The surface that this nanobody covers on L-dopachrome isomerase from Peronosporaceae is made mostly of loops, including the enzyme's N-terminus and its proline-rich C-terminal tail.

Target sequence: MPYASVTSNVARCSVDYSAASTAIAETLEESLGFPAQFMMVELNLDVPMILGLNDEPTAYAQVRCIGRIDAERNPKTIAALTKTISEHLKVPAERVYVVLESVKVGNWGANGTTVIPPTN

Starting nanobody: QVQLVESGGGLVQAGGSLRLSCAASGLKSDIFFAGWFRQAPGKEREFVAAIFIGGSTVYADSVKGRFTISRDNSKNTQYLQMNSLKPEDTAVYYCAAIELRSWLSADPEYYWGQGTQVTVSS

Predicted complex (target, then binder):
């Protein structure tokens, strides 16, 4: 049940939106172990952003997942996602920020219900 | 008709280990979620561990590092390896599962086992 939001100041017209979104989903499938078909990817381009007090190309990725986000896994997930974003959005790797957040399994909903069965 | 049957419960001394099994029959598609819950007398049923389609695992904080969930898809069986058992782990343990096809439907249906007793003596 992963969700990724990628926001960047790069122009929408300069990015193959379908290829970038698919590549992000496939990168996270490998890193997090959830099939890509359960991956929601939001790609927001043409967003006014600065990093280091300038508007050169930059991107911010926020990833939420039921588990699979911990100190052991995180370095590899961050490296893989940074590479995919940098390649597809043409953003230098040093101008890509990634935040990973683990969601308690009871706090994830889909199809009008929690992912785990209610205990009551 | 899907049926889940737990086995492997029993009495064990503190610090000991047990391995629970949950065998599923009547499945028509891949499992989306397979999990273990437990209920001590007078308490609410609580989540213990789960394994999702694709192999991702999640644990309750109280068992993290001591319990390991796994699944053998060829046998349609999920396992809970319980190590370093404590008296507070004493409970009836229930397995639960939902098929991928049911999860994607308008009316998802979870299957539950009947439970197996685990008693940890001090």
């Amino acid at each position: 049940m992963p969700y990724a939001s990628v926001t960047s100041n790069v122009a929408r017209c300069s990015v193959d939106y379908s290829a970038a979104s698919t590549a992000i989903a496939e990168t996270l499938e490998e890193s997090l172990g959830f099939p890509a078909q359960f991956m929601m990817v939001e790609l927001n381009l043409d967003v006014p952003m600065i990093l280091g007090l300038n508007d050169e190309p930059t991107a911010y990725a926020q990833v939420r997942c039921i588990g699979r986000i911990d100190a052991e896994r995180n370095p590899k997930t961050i490296a893989a996602l940074t590479k995919t974003i940098s390649e597809h959005l043409k953003v230098p790797a040093e101008r890509v920020y990634v935040v990973l957040e683990s969601v308690k399994v009871g706090n994830w909903g889909a199809n009008g219900t929690t992912v785990i069965p209610p205990t009551n | 008709q899907v049926q889940l049957v737990e086995s492997g419960g029993g009495l064990v001394q503190a610090g000991g280990s047990l391995r629970l099994s949950c065998a599923a029959s009547g499945l028509k598609s891949d499992i989306f979620f397979a999990g273990w819950f437990r209920q001590a007398p007078g308490k609410e049923r609580e989540f213990v561990a789960a394994i999702f389609i694709g192999g991702s695992t999640v644990y309750a904080d109280s068992v993290k590092g001591r319990f390991t969930i796994s699944r053998d898809n060829s046998k349609n069986t999920q396992y809970l390896q319980m190590n370093s058992l404590k008296p507070e782990d004493t409970a009836v343990y229930y397995c639960a599962a939902i098929e991928l096809r049911s999860w994607l439907s308008a009316d998802p249906e979870y299957y539950w086992g009947q439970g197996t007793q685990v008693t940890v003596s001090s």

Numbering runs sequentially along each chain, without an antibody scheme. All structures and binding effects are computed rather than measured. Each trial makes substitutions in the template, meaning the best nanobody so far.

Trial 1 combines F52->W in CDR2 with Y110->I in CDR3. F52 rests against target F34, V105 and V115, while Y110 lies on target I116 and P117 and hydrogen-bonds to the V115 backbone. The pair is predicted to render the binder far less potent. No reliable pose emerges, and the blame cannot be divided between the substitutions.

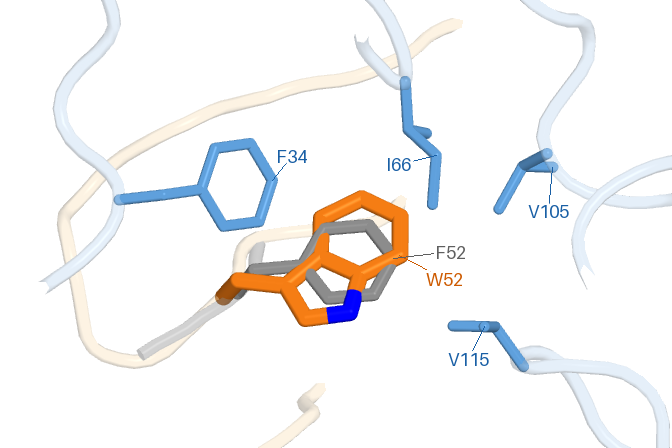
F52->W overlaid on the template's pose near target F34, V105 and V115, with the old side chain gray, the new one orange and target residues blue. In every panel, a dashed line is a polar contact in that particular model; some don't hold up in repeat predictions, and the text doesn't count them.

Trial 2 makes Y110->D alone, replacing that ring on the target's tail. Built from the template, the variant is the weaker binder in prediction. Its placement is uncertain, but a short, charged aspartate probably covers isoleucine and proline poorly.

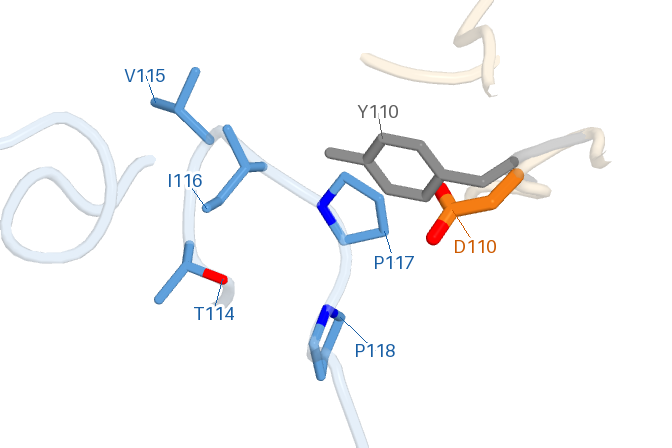
Y110->D overlaid on the template's pose near target V115, I116 and P117.

Trial 3 makes G54->I in CDR2, where glycine grazes target G33 and P35. Owing to this substitution, the modelled complex weakens. No dependable pose results; a branched side chain may crowd the loop or restrict a turn that glycine allows.

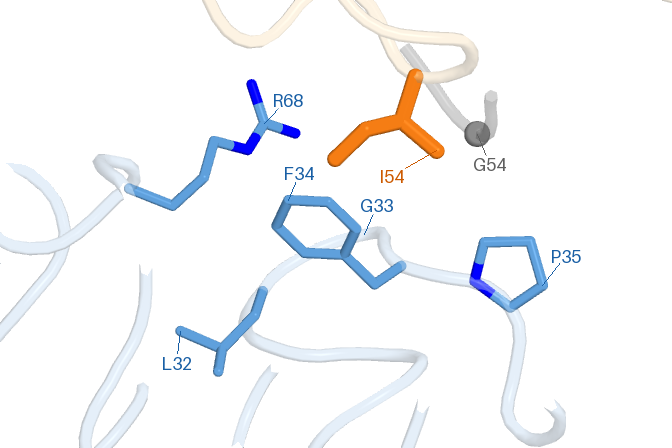
G54->I near target G33, F34 and P35.

Trial 4 makes P108->D at a CDR3 proline that only brushes target N111. Introduced into the template, it produces a predicted loss in binding. The pose is unresolved, and so light a contact explains little. Proline may help hold CDR3 in shape.

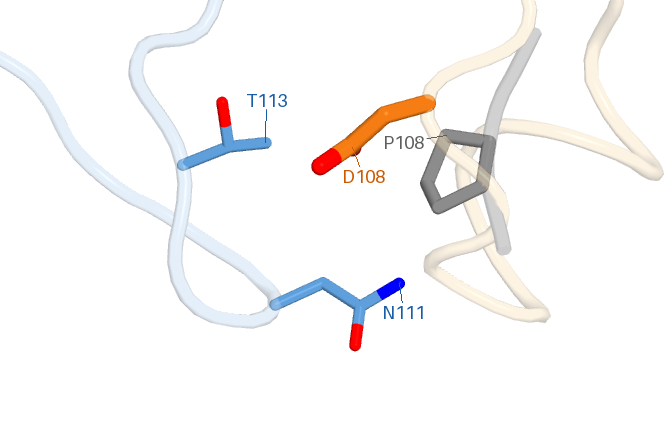
P108->D overlaid on the template's pose near target N111 and T113.

Trial 5 makes F52->Y, adding a hydroxyl to the ring among target F34, V105 and V115. This is expected to render the binder less potent. The model cannot place the variant securely, but this nonpolar patch plausibly has little room for anything larger or more polar than phenylalanine.

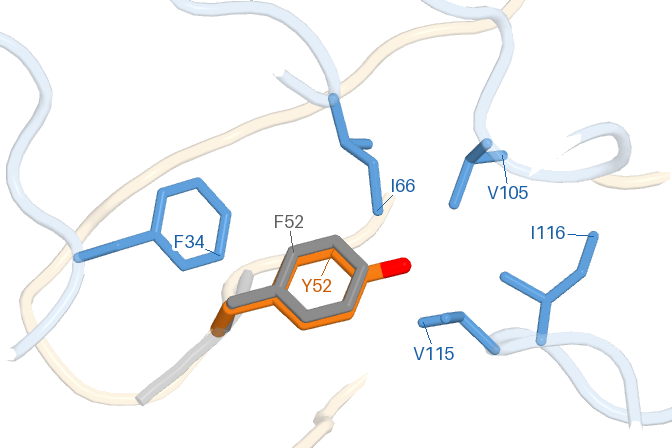
F52->Y overlaid on the template's pose near target F34, V105 and V115.

Trial 6 tests Y110->M at the tyrosine lying along target V115, I116 and P117. The variant is computed to be the weaker binder, with no settled pose. Methionine is hydrophobic but flexible, which suggests that the tail prefers a flat ring.

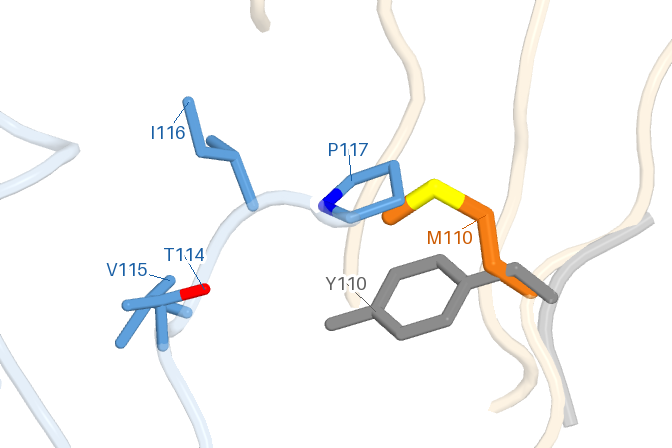
Y110->M overlaid on the template's pose near target V115, I116 and P117.

Trial 7 pairs I98->A with P108->G in CDR3. I98 has no lasting target contact, and P108 just reaches target N111. With both substitutions, the predicted complex weakens. No trustworthy pose is found. Either could loosen the loop, and the starting nanobody remains the template.

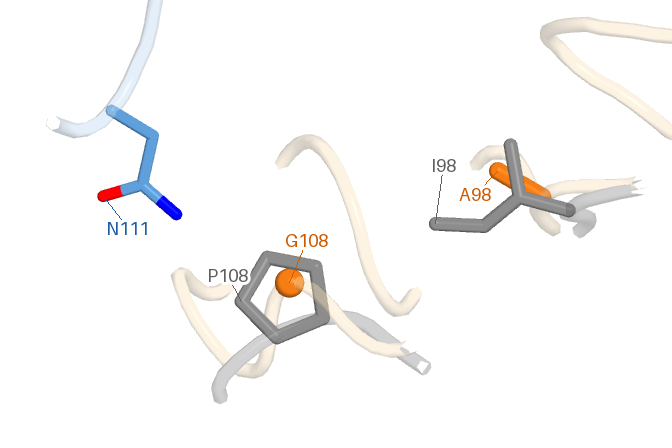
The I98->A and P108->G variant near target N111.

Trial 8 makes L104->R at a CDR3 leucine that does not steadily touch the target. In the template, it produces a predicted gain in binding. Arginine hydrogen-bonds to target Q37, so its long, polar side chain seems to reach a partner that leucine cannot use. R104 is carried forward.

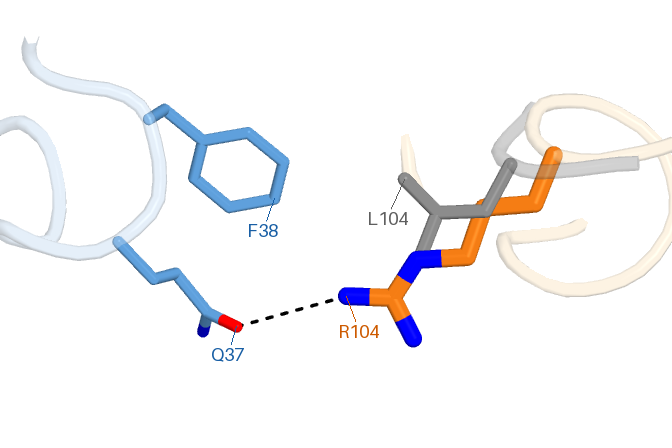
L104->R near target Q37 and F38.

Trial 9 makes S56->Q in CDR2. The serine sits against target F34 and R68, hydrogen-bonding to R68 and to the L32 and G33 backbone. The substitution renders the binder less potent in prediction. The nanobody adopts a different pose, with glutamine against target K104 and V105 and bonded to the V103 and V105 backbone. It is probably too long for the original niche.

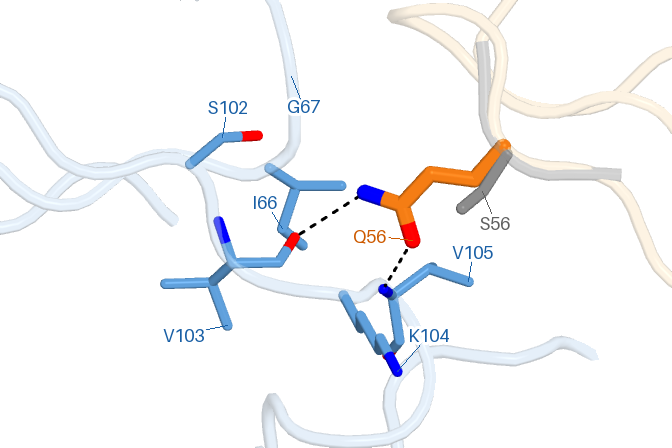
S56->Q near target V103, K104 and V105, with the old binder overlaid on the new pose.

Trial 10 makes R104->M, replacing the arginine bonded to target Q37. The resulting variant is expected to be the weaker binder. Methionine finds no stable contact. Elsewhere, binder S56 loses its bond to target R68, and binder V58 replaces F52 against target I66. Length without a polar tip appears insufficient here.

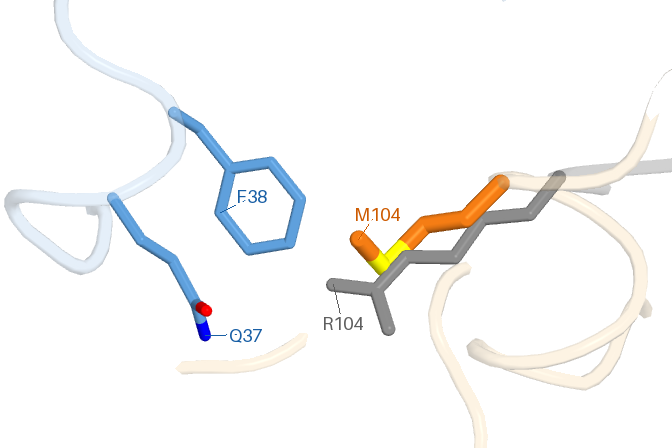
R104->M near target Q37 and F38.

Trial 11 makes S56->A, removing the hydroxyl from the serine bonded to target L32, G33 and R68. Owing to this substitution, the modelled complex strengthens. Alanine gives up those bonds and nestles against target G33, F34 and R68, while binder K64 gains a salt bridge with target D70. Given the glutamine result, a small, close fit seems to matter more than hydrogen bonding. A56 joins the template.

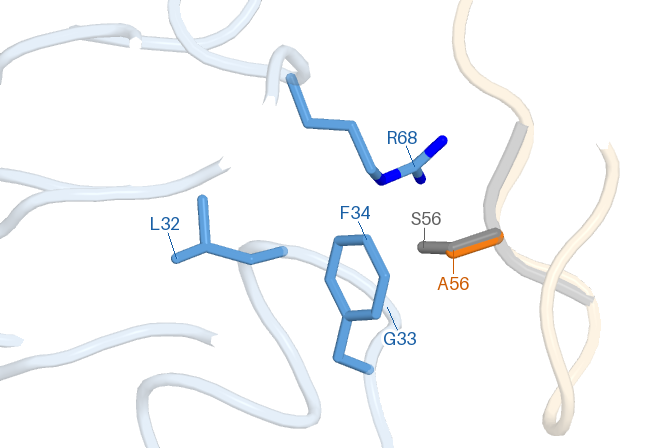
S56->A near target G33, F34 and R68.

Trial 12 makes W103->T in CDR3. The tryptophan leans on target F38 and A110, and its backbone bonds to target N111. Introducing threonine produces a large predicted loss in binding. No credible pose remains, likely because threonine cannot fill the space of the broad indole ring.

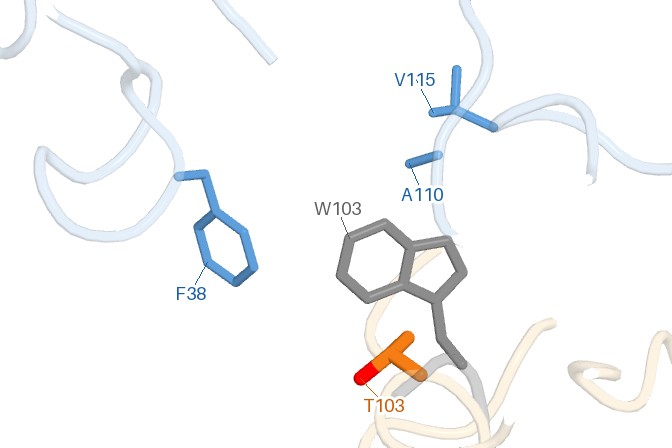
W103->T overlaid on the template's pose near target F38, A110 and V115.

Trial 13 makes F32->P in CDR1, where phenylalanine presses against target M1 and F38. This is predicted to render the binder much less potent. Proline keeps only F38, and binder T57 loses its backbone bond to target R68. Binder W103 now reaches M1 and Y110 bonds to the target V115 backbone, apparently without compensating. Proline probably covers too little surface and may distort the loop.

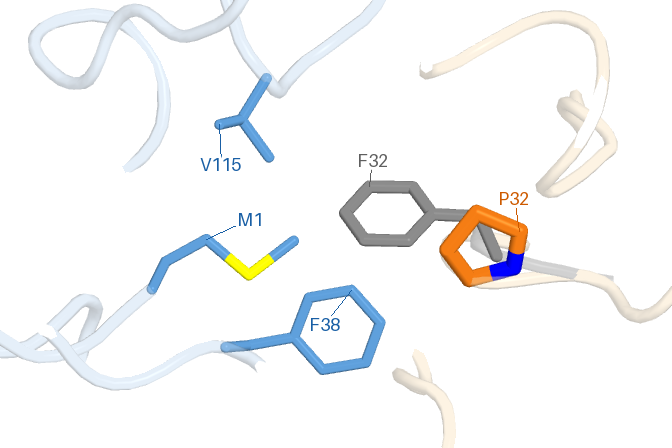
F32->P near target M1, F38 and V115.

Trial 14 combines F32->W, at the ring touching target M1 and F38, with T57->D, at a CDR2 threonine whose backbone bonds to target R68. The double variant is computed to be the stronger binder. Tryptophan keeps the old contacts, reaches target V115 and hydrogen-bonds to its backbone. Aspartate retains the R68 bond and adds a salt bridge to it. Along the tail, binder F52 gains target I116 and binder I98 gains P117, while Y110 loses I116 and a bond to the T114 backbone. Either the larger ring or the charge pairing could explain the gain, and both enter the template.

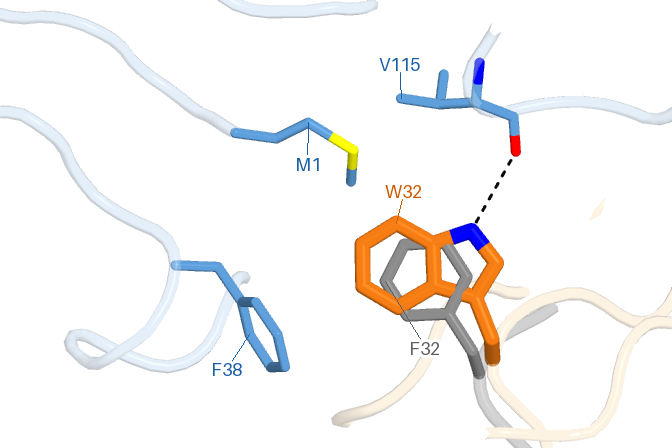
F32->W near target M1, F38 and V115.

Trial 15 makes Y110->I alone, at a tyrosine now lying across target P117 and P118. As a result, the predicted complex weakens. Isoleucine holds only P117, and binder F37 loses target I116. As with aspartate and methionine, the likely shortfall is the missing aromatic face, which stacks well on prolines.

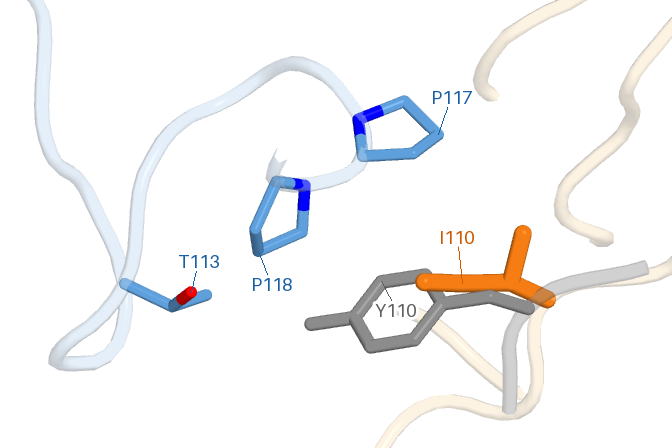
Y110->I near target P117 and P118.

Trial 16 makes I53->Y at a CDR2 residue touching target F38. It produces essentially no net change in predicted binding. Tyrosine also touches F38, while binder W103 loses its backbone bond to target N111. The larger side chain seems to find no extra partner, and the template keeps isoleucine.

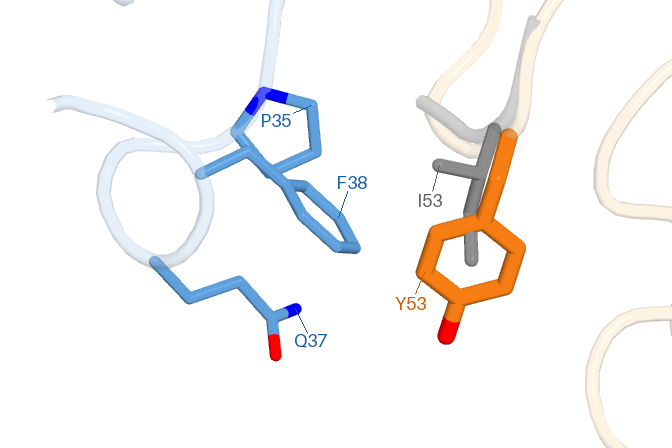
I53->Y near target P35, Q37 and F38.

Trial 17 makes V58->S in CDR2, where valine sits on target I66. This is expected to render the binder far less potent. Serine bonds to the I66 backbone instead. Binder A56 loses its contact with target R68 and D57 its backbone bond there, although G55 gains one. Valine's nonpolar fit probably keeps this stretch seated.

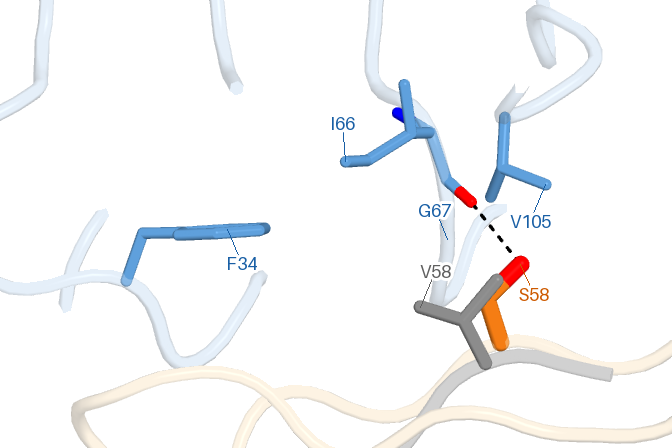
V58->S near target F34, I66 and V105.

The best design overall comes from trial 14 and carries F32->W, S56->A, T57->D and L104->R. It is predicted to bind far better than the starting nanobody, with a confidently modelled interface.

Final nanobody: QVQLVESGGGLVQAGGSLRLSCAASGLKSDIWFAGWFRQAPGKEREFVAAIFIGGADVYADSVKGRFTISRDNSKNTQYLQMNSLKPEDTAVYYCAAIELRSWRSADPEYYWGQGTQVTVSS

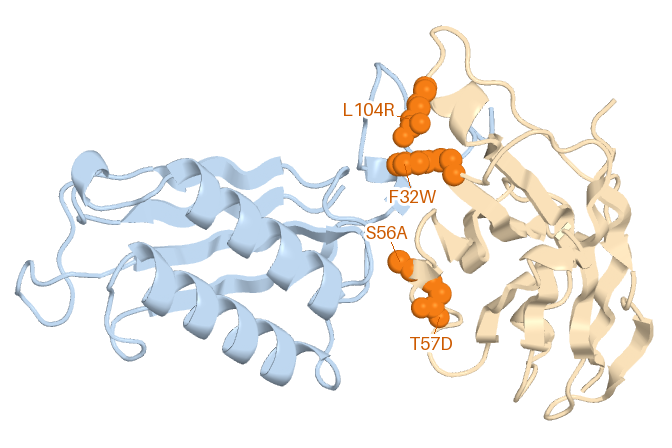
The final complex, with the target pale blue, the binder pale orange and side chains that differ from the start as orange spheres.

Against this target, the predictions favor an aromatic core on the binder: a large ring at 32 over target M1 and F38, phenylalanine at 52 among target F34, V105 and V115, tryptophan at 103 by target A110 and V115, and tyrosine at 110 on the tail's prolines. Binder F33, F37, F47 and W112 add further contact, though none is tested.

CDR2 does best with glycine at 54, alanine at 56 and valine at 58, while 53 accepts isoleucine or tyrosine. Aspartate at 57 complements target R68, but its benefit is seen only together with W32. Arginine is favored at 104, although its bond to target Q37 is absent from the final model. The predictions discourage shrinking the rings at 32, 103 and 110, enlarging 52, 54 or 56, replacing P108, and trading the nonpolar contact at 58 for a hydrogen bond.